Designing a minibinder against the antitoxin ParD

The starting design is a 94-residue minibinder of four helices, which sits against two helical stretches of its target and the loop between them. The target is the antitoxin ParD from Pseudomonadota, or possibly one domain of it. All structures and outcomes here are computed, so even the plausible effects on binding are predictions and not measurements.

Target sequence: MISADLGKQLEGYVQQLVDAGRYGSKSEVLREGVRLIQDRETRLLALDAAIARGLADADAGRTEPAEEVFERLAKKYGA

Starting binder: SREAILEALRRIRRHVRDPDSPAFQAVVGMVRHAHDTGGDGFLVRGLRAMRRAFRETLRRTGDAEAARRAAAEVAARMVERLIERYERLVEEEQ

Predicted complex (target, then binder):
């Protein structure tokens, strides 16, 4: 069980969505909101981690000649 | 061939500013694993600039999507520079 104070404005918006029939309950609205936050956080973490890994690979010398990488990219993206 | 690379970069340019696109992900993957001549070169500097833009925008705004778009703008500038480079390389092979 979670207890949350959304504030007057957000609570009103949640009630609006339920009253309009867009969601079956306030809990459904909040559940979808948290799912959207999860998706956003996942994308944020993935991008930063990918960049960090690339920098670590470069520092360690774990890299390939650039044109070999670009040739694979060209094949993958249909040139 | 360098012509094939140039064509792929031009295709990537069309969508790279969208951080949800395969084009943006391809740029991130490309610069993660590539080495160019000169040590801490263009690709590594570009990756650092991308991370800096991402983190500074996130700190300033708290907006993860704005931060991702800022990183994609850096990626777009990198692609433009690569296109210019490969246009010259293709021309010189004539």

The binder's third helix runs along the target's Leu44, Leu47, Ile51 and Leu55, with help from the second. Binder residues 33 to 35 lie beside the target's loop and pair with the backbone of its Glu64. The first, second and fourth helices gather around the target's Phe70, Leu73 and Tyr77. Each round alters the current lead, initially this design, and is compared with it. Substitutions always refer to the binder.

Round 1 combines p.Ala26Ile and p.Asp36Phe, and scores level with the starting design. In the second helix, Ile26 keeps alanine's contact with the target's Tyr77 and also reaches Leu73. In the loop, Asp36 only grazes the target's Ala66, whereas Phe36 rests against both Ala66 and Phe70. The binder's Pro22, however, loses a backbone hydrogen bond to the target's Tyr77. Added hydrophobic contact brings no net predicted benefit here, and neither substitution is kept.

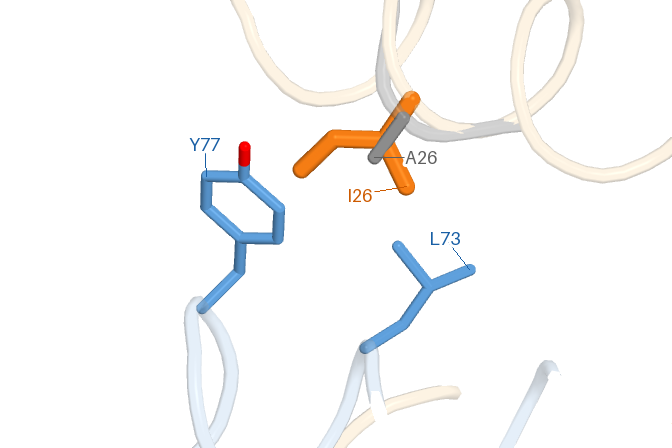
The p.Ala26Ile substitution beside target Leu73 and Tyr77, with the old side chain in gray, the new one in orange and target residues in blue. Each close-up shows one of several predicted models, with close polar atoms joined by dashes; the discussion ignores those that don't recur across predictions.

Round 2 introduces p.Arg14Glu and p.His15Asn, with no appreciable change in predicted binding. Neither of these first-helix positions touches the target consistently, before or after, which probably explains why even a charge reversal goes unnoticed. The current lead stands.

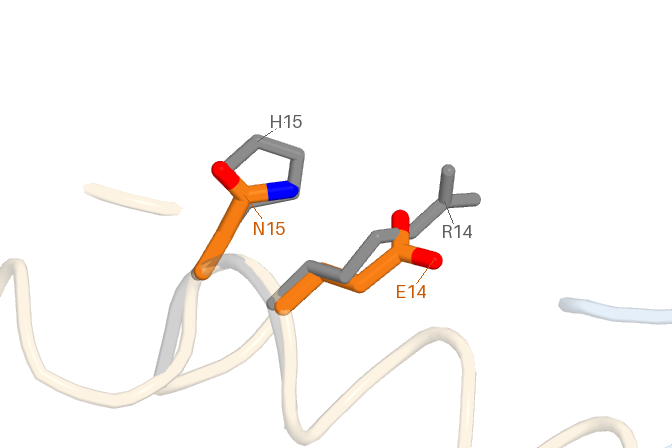
The p.Arg14Glu and p.His15Asn substitutions, with no target residue near enough to be drawn.

In round 3, p.Val28Leu with p.His35Arg is predicted to improve binding. Leu28, in the second helix, meets the target's Leu47 as valine did. In the loop, His35 already lies against the target's Thr63 and pairs with the backbone of Glu64. Arg35 keeps both interactions, adds a hydrogen bond to Thr63, leans on Glu64 and extends the backbone pairing to Ala66. A long, flexible hydrogen-bond donor plausibly suits this polar stretch, although the two substitutions cannot be credited separately. Both enter the current lead.

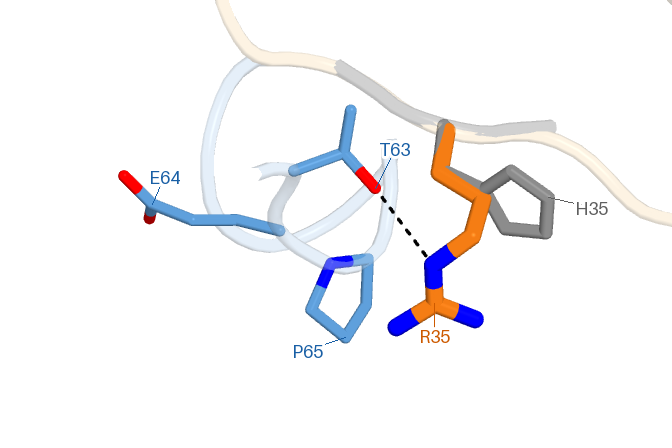
The p.His35Arg substitution with target Thr63, Glu64 and Pro65.

Round 4 tests p.Ile12Leu, and the predicted effect is neutral. Either side chain extends from the first helix to the target's Leu73 and Tyr77. Elsewhere the binder's Met30 picks up the target's Val69, while its Arg11 slips off Tyr77. The site seems to accept either shape of this aliphatic side chain, and Ile12 stays.

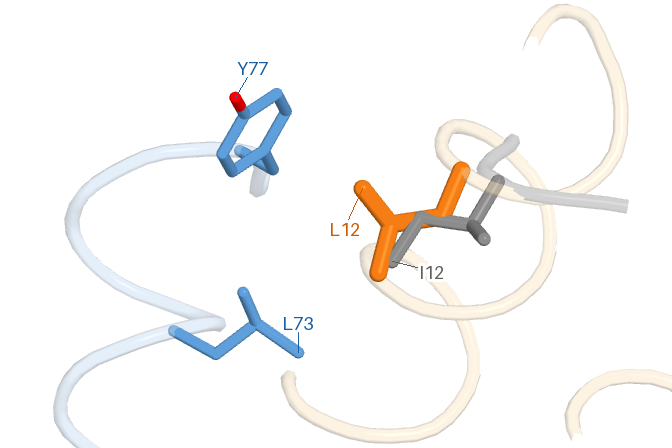
The p.Ile12Leu substitution next to target Leu73 and Tyr77.

Round 5 pairs p.Arg51Ala with p.Tyr86Lys and scores about the same as the current lead. Arg51, in the third helix, forms a salt bridge with the target's Asp48 and lies across Ile51 and Ala52; alanine merely brushes Ile51 and Leu55. In the fourth helix, Lys86 retains tyrosine's contact with the target's Phe70 but not its hydrogen bond to Glu67. The binder also shifts, and its Ser1 and Arg2 release the target's Glu71 and Glu67, respectively. The contacts do not explain why these losses cost so little. The pair is set aside.

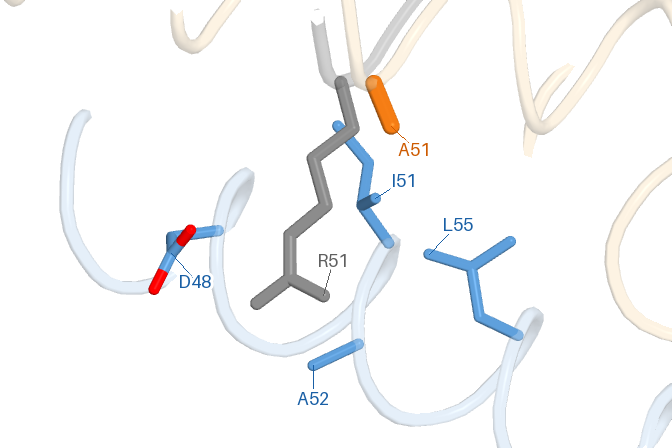
The p.Arg51Ala substitution with target Asp48, Ile51, Ala52 and Leu55.

Round 6 brings p.Ala26Asp and p.Leu82Ile, for a predicted gain. Where Ala26 touches only the target's Tyr77, Asp26 hydrogen-bonds to that tyrosine, forms a salt bridge with Lys76 and reaches Leu73. Ile82, in the fourth helix, sits against the target's Phe70 just as leucine did. A short carboxylate suits a site offering both a positive charge and a hydrogen-bond donor, neither of which the isoleucine of round 1 could use. Asp26 is therefore the likelier source of the gain, though it is not tested alone. Both substitutions are carried forward.

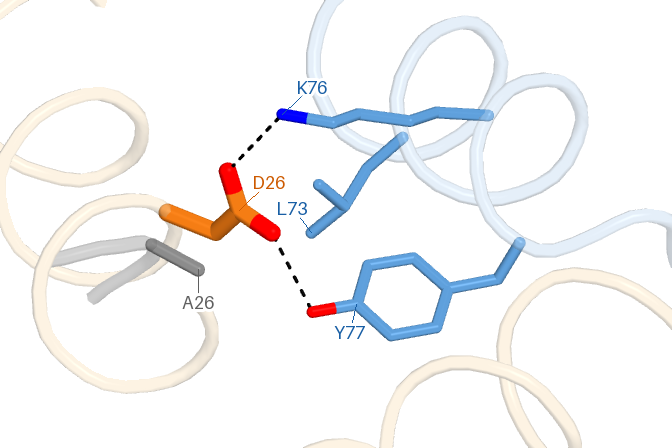
The p.Ala26Asp substitution among target Leu73, Lys76 and Tyr77.

With p.Ala64Pro, round 7 leaves predicted binding essentially unchanged. Both residues touch the target's Arg40 and Leu44. Proline usually disrupts helices, but this position lies near the start of the binder's fourth helix, where it is more easily accommodated. The current lead keeps alanine.

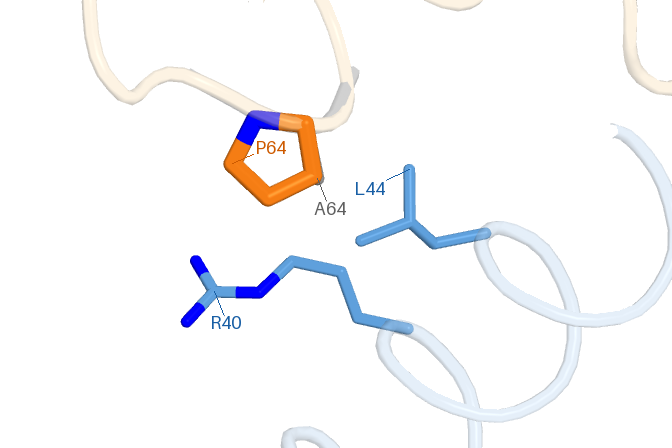
The p.Ala64Pro substitution beside target Arg40 and Leu44.

Round 8 makes p.Glu7Gln, which scores on a par with the current lead. Glu7, in the first helix, has no lasting contact with the target, and Gln7 only skims its terminal Ala79. The charge appears to matter little at this fringe, and the substitution is not adopted.

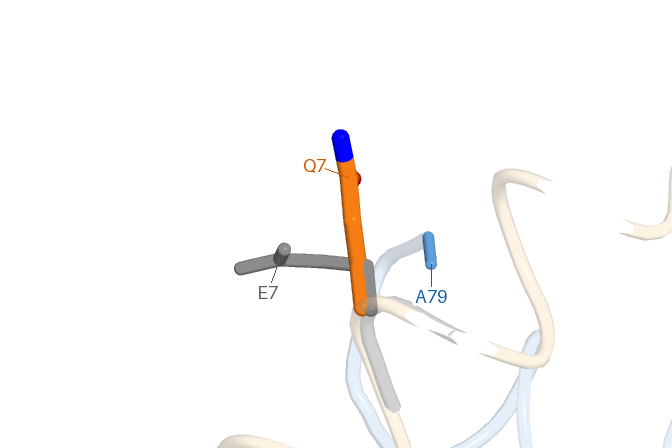
The p.Glu7Gln substitution near target Ala79.

Round 9 joins p.Arg11His to p.Asp26Phe, and the result is a predicted loss. His11 still touches the target's Tyr77 but lacks arginine's hydrogen bond to its backbone. Phe26 lies against the target's Val69 and Leu73, giving up the salt bridge to Lys76 and all contact with Tyr77. The binder's Ala8 and Ile12 also lose that tyrosine. A looser hold on the end of the target is a reasonable explanation, and either substitution could contribute. Both are discarded.

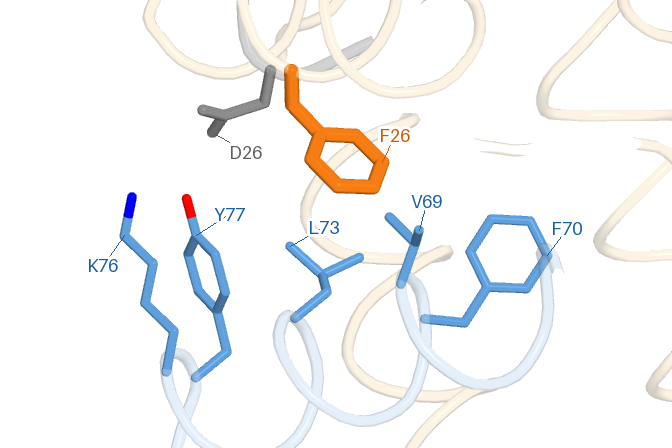
The p.Asp26Phe substitution with target Val69, Phe70, Leu73, Lys76 and Tyr77.

Round 10 tries p.Phe54Leu and yields a large predicted gain. From the third helix, both side chains contact the target's Leu44, Leu47 and Asp48, so the partners alone do not explain it. Nearby, the binder's Arg51 regains its bridge to the target's Asp48 and trades Leu55 for Ala52, while its Arg68 reaches Leu44. One inference is that the smaller, more flexible leucine lets the helices settle together better than a rigid ring does. Made alone, this substitution can take the credit, and it joins the current lead.

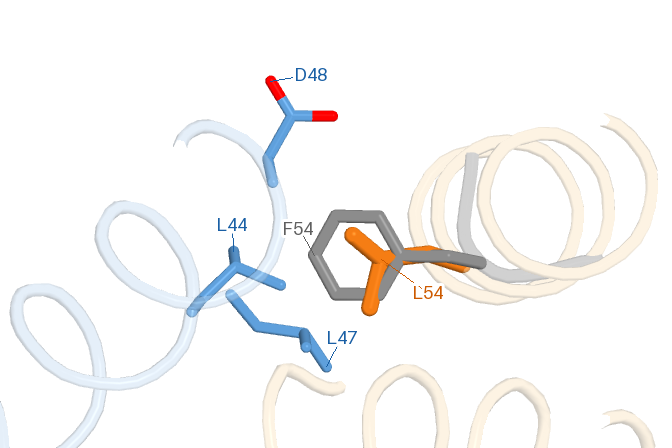
The p.Phe54Leu substitution against target Leu44, Leu47 and Asp48.

In round 11, p.Arg35Met with p.Leu54Phe scores far below the current lead. Met35 preserves the backbone pairing with the target's Glu64 and Ala66, and touches Thr63 without hydrogen-bonding to it. Phe54 has the same partners as leucine, but the binder's Arg51 loses the target's Asp48 and Ala52, and its Arg32 loses a hydrogen bond to the backbone of Ala50. Given round 10, restoring phenylalanine could account for much of the drop, leaving methionine's share uncertain. Neither is retained.

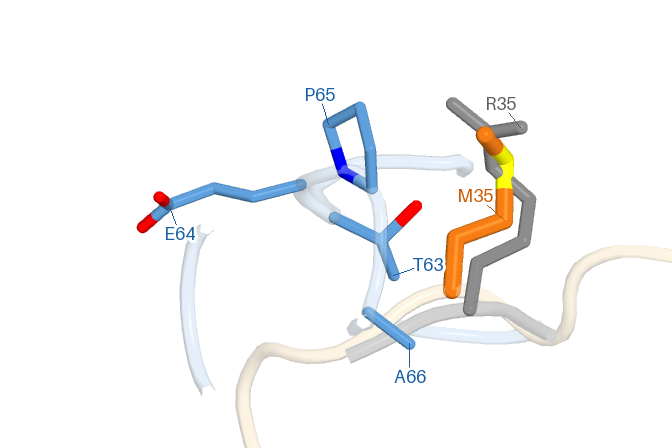
The p.Arg35Met substitution with target Thr63, Glu64, Pro65 and Ala66.

Round 12 reverses two charges, with p.Asp26Arg and p.Arg32Glu, and is predicted to impair binding. Glu32, in the second helix, replaces a like-charge encounter with the target's Arg53 by a salt bridge, but gives up the hydrogen bond to the backbone of Ala50 and the contact with Gly54. Arg26 stays against the target's Leu73 and Tyr77 while losing aspartate's bonds to Lys76 and Tyr77. The new bridge apparently cannot repay these losses, so the current lead is unchanged.

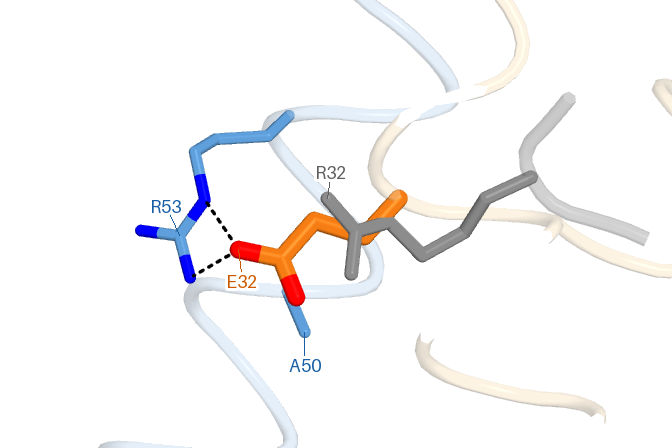
The p.Arg32Glu substitution with target Ala50 and Arg53, the old binder laid onto the new pose.

Round 13 applies p.Asp26Pro and p.Leu47Val, giving a predicted loss. Pro26 touches only the target's Tyr77, makes none of aspartate's polar bonds and may strain the second helix. In the third helix, the binder's Leu47 spans the target's Ile51, Gly54 and Leu55, whereas the shorter valine reaches only Leu55. Both sites lose contact, and salt bridges gained elsewhere do not appear to compensate. The pair is dropped.

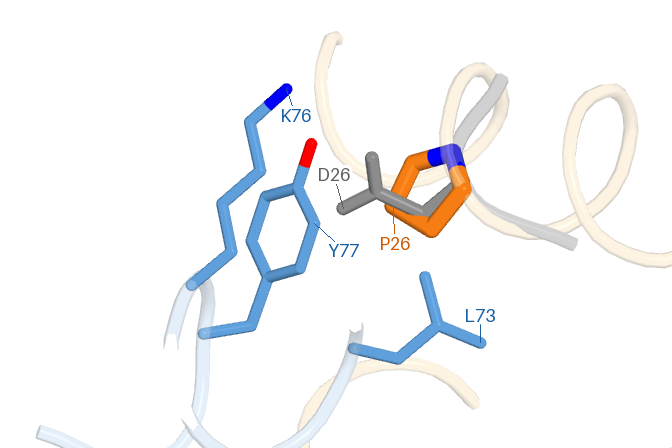
The p.Asp26Pro substitution beside target Leu73, Lys76 and Tyr77.

For round 14, p.Leu47Trp and p.Arg68Glu together produce a large predicted loss. Trp47 keeps the target's Ile51 and Leu55 but loses Gly54. Glu68, in the fourth helix, turns a like-charge approach to the target's Arg43 into a salt bridge, yet no longer reaches the target's Leu47. The binder's Leu28 and Arg32 both leave the target's Ala50. The bulky tryptophan may push the helices apart, or arginine's long hydrocarbon stem may be missed; this round cannot distinguish the two. Neither substitution is kept.

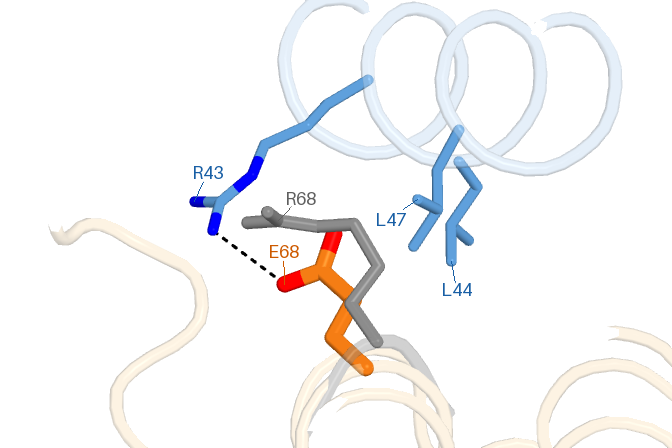
The p.Arg68Glu substitution with target Arg43, Leu44 and Leu47.

Round 15 uses p.Ile12Phe and p.Leu28Tyr, and scores below the current lead. Ile12 rests on the target's Leu73 and Tyr77, but Phe12 finds no stable partner. Tyr28 keeps the target's Ala50 and loses its Leu47. The first helix also sheds contacts at Arg2, Ala4 and Arg11. Rings may fit poorly where aliphatic side chains sat, although either one could be responsible. Both are rejected.

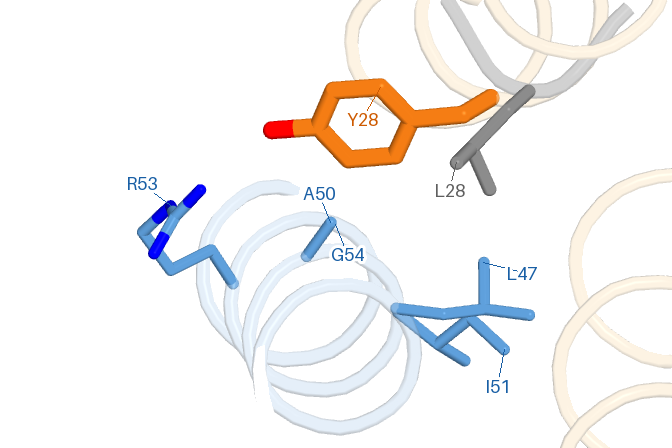
The p.Leu28Tyr substitution with target Leu47, Ala50, Ile51, Arg53 and Gly54.

Round 16 combines p.Ile12Leu and p.Arg51Asn, with neither a predicted gain nor a loss. Leu12 again matches isoleucine's contacts with the target's Leu73 and Tyr77. Asn51 touches the target's Ile51 and Leu55 and forgoes the bridge to Asp48. Together with round 5, this suggests that the bridge is dispensable, perhaps because the binder's Arg55 can also pair with Asp48. The current lead stays.

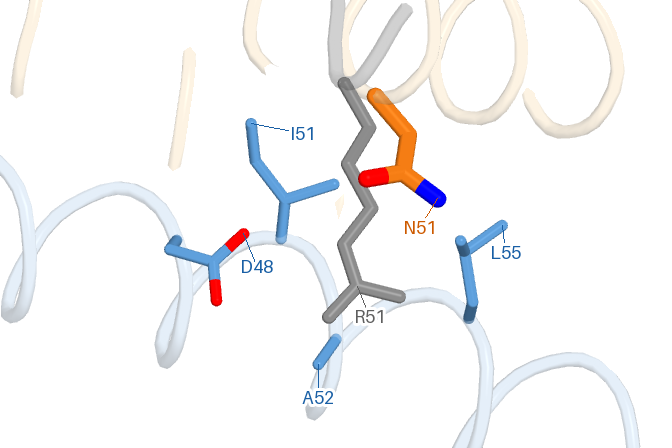
The p.Arg51Asn substitution with target Asp48, Ile51, Ala52 and Leu55.

The best design overall is the one from round 10, carrying p.Ala26Asp, p.Val28Leu, p.His35Arg, p.Phe54Leu and p.Leu82Ile. It scores far above the starting design, and its interface is predicted with confidence.

Final binder: SREAILEALRRIRRHVRDPDSPAFQDVLGMVRHARDTGGDGFLVRGLRAMRRALRETLRRTGDAEAARRAAAEVAARMVERIIERYERLVEEEQ

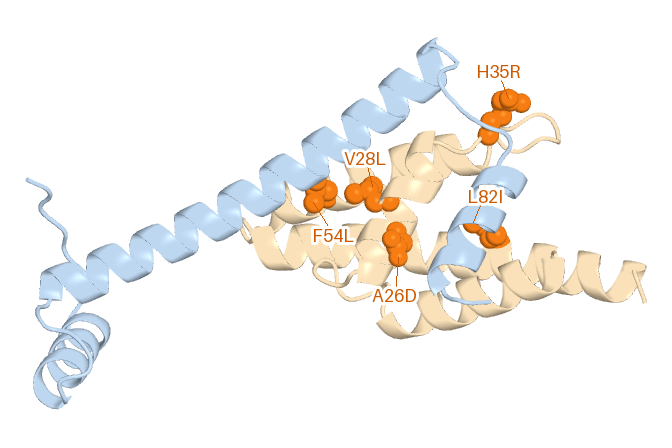
The whole final complex, with the target in pale blue, the binder in pale orange and the side chains that differ from the start as orange spheres.

Against this target, the predictions favor medium-sized aliphatic side chains along the hydrophobic surfaces. The clearest case is leucine at binder position 54, facing the target's Leu44 and Leu47. On the evidence of paired substitutions, they also favor leucine at binder positions 28 and 47, and isoleucine or leucine at 12. The binder's Ile5, Met30, Ile82 and Tyr86 cover the target's Phe70.

Among polar contacts, the predictions favor aspartate at binder position 26, for the target's Lys76 and Tyr77, and arginine at 35, alongside backbone pairing with the target's loop. Binder positions 7, 14, 15, 51 and 64 appear tolerant of the changes tried. The things to avoid are phenylalanine at 54 and, less certainly, aromatic rings at 12, 28 and 47, shortening residue 47, or replacing Asp26. Reversing the binder's Arg32 or Arg68 also deserves caution, since each new salt bridge displaces other contacts and appears in a design predicted to bind less well.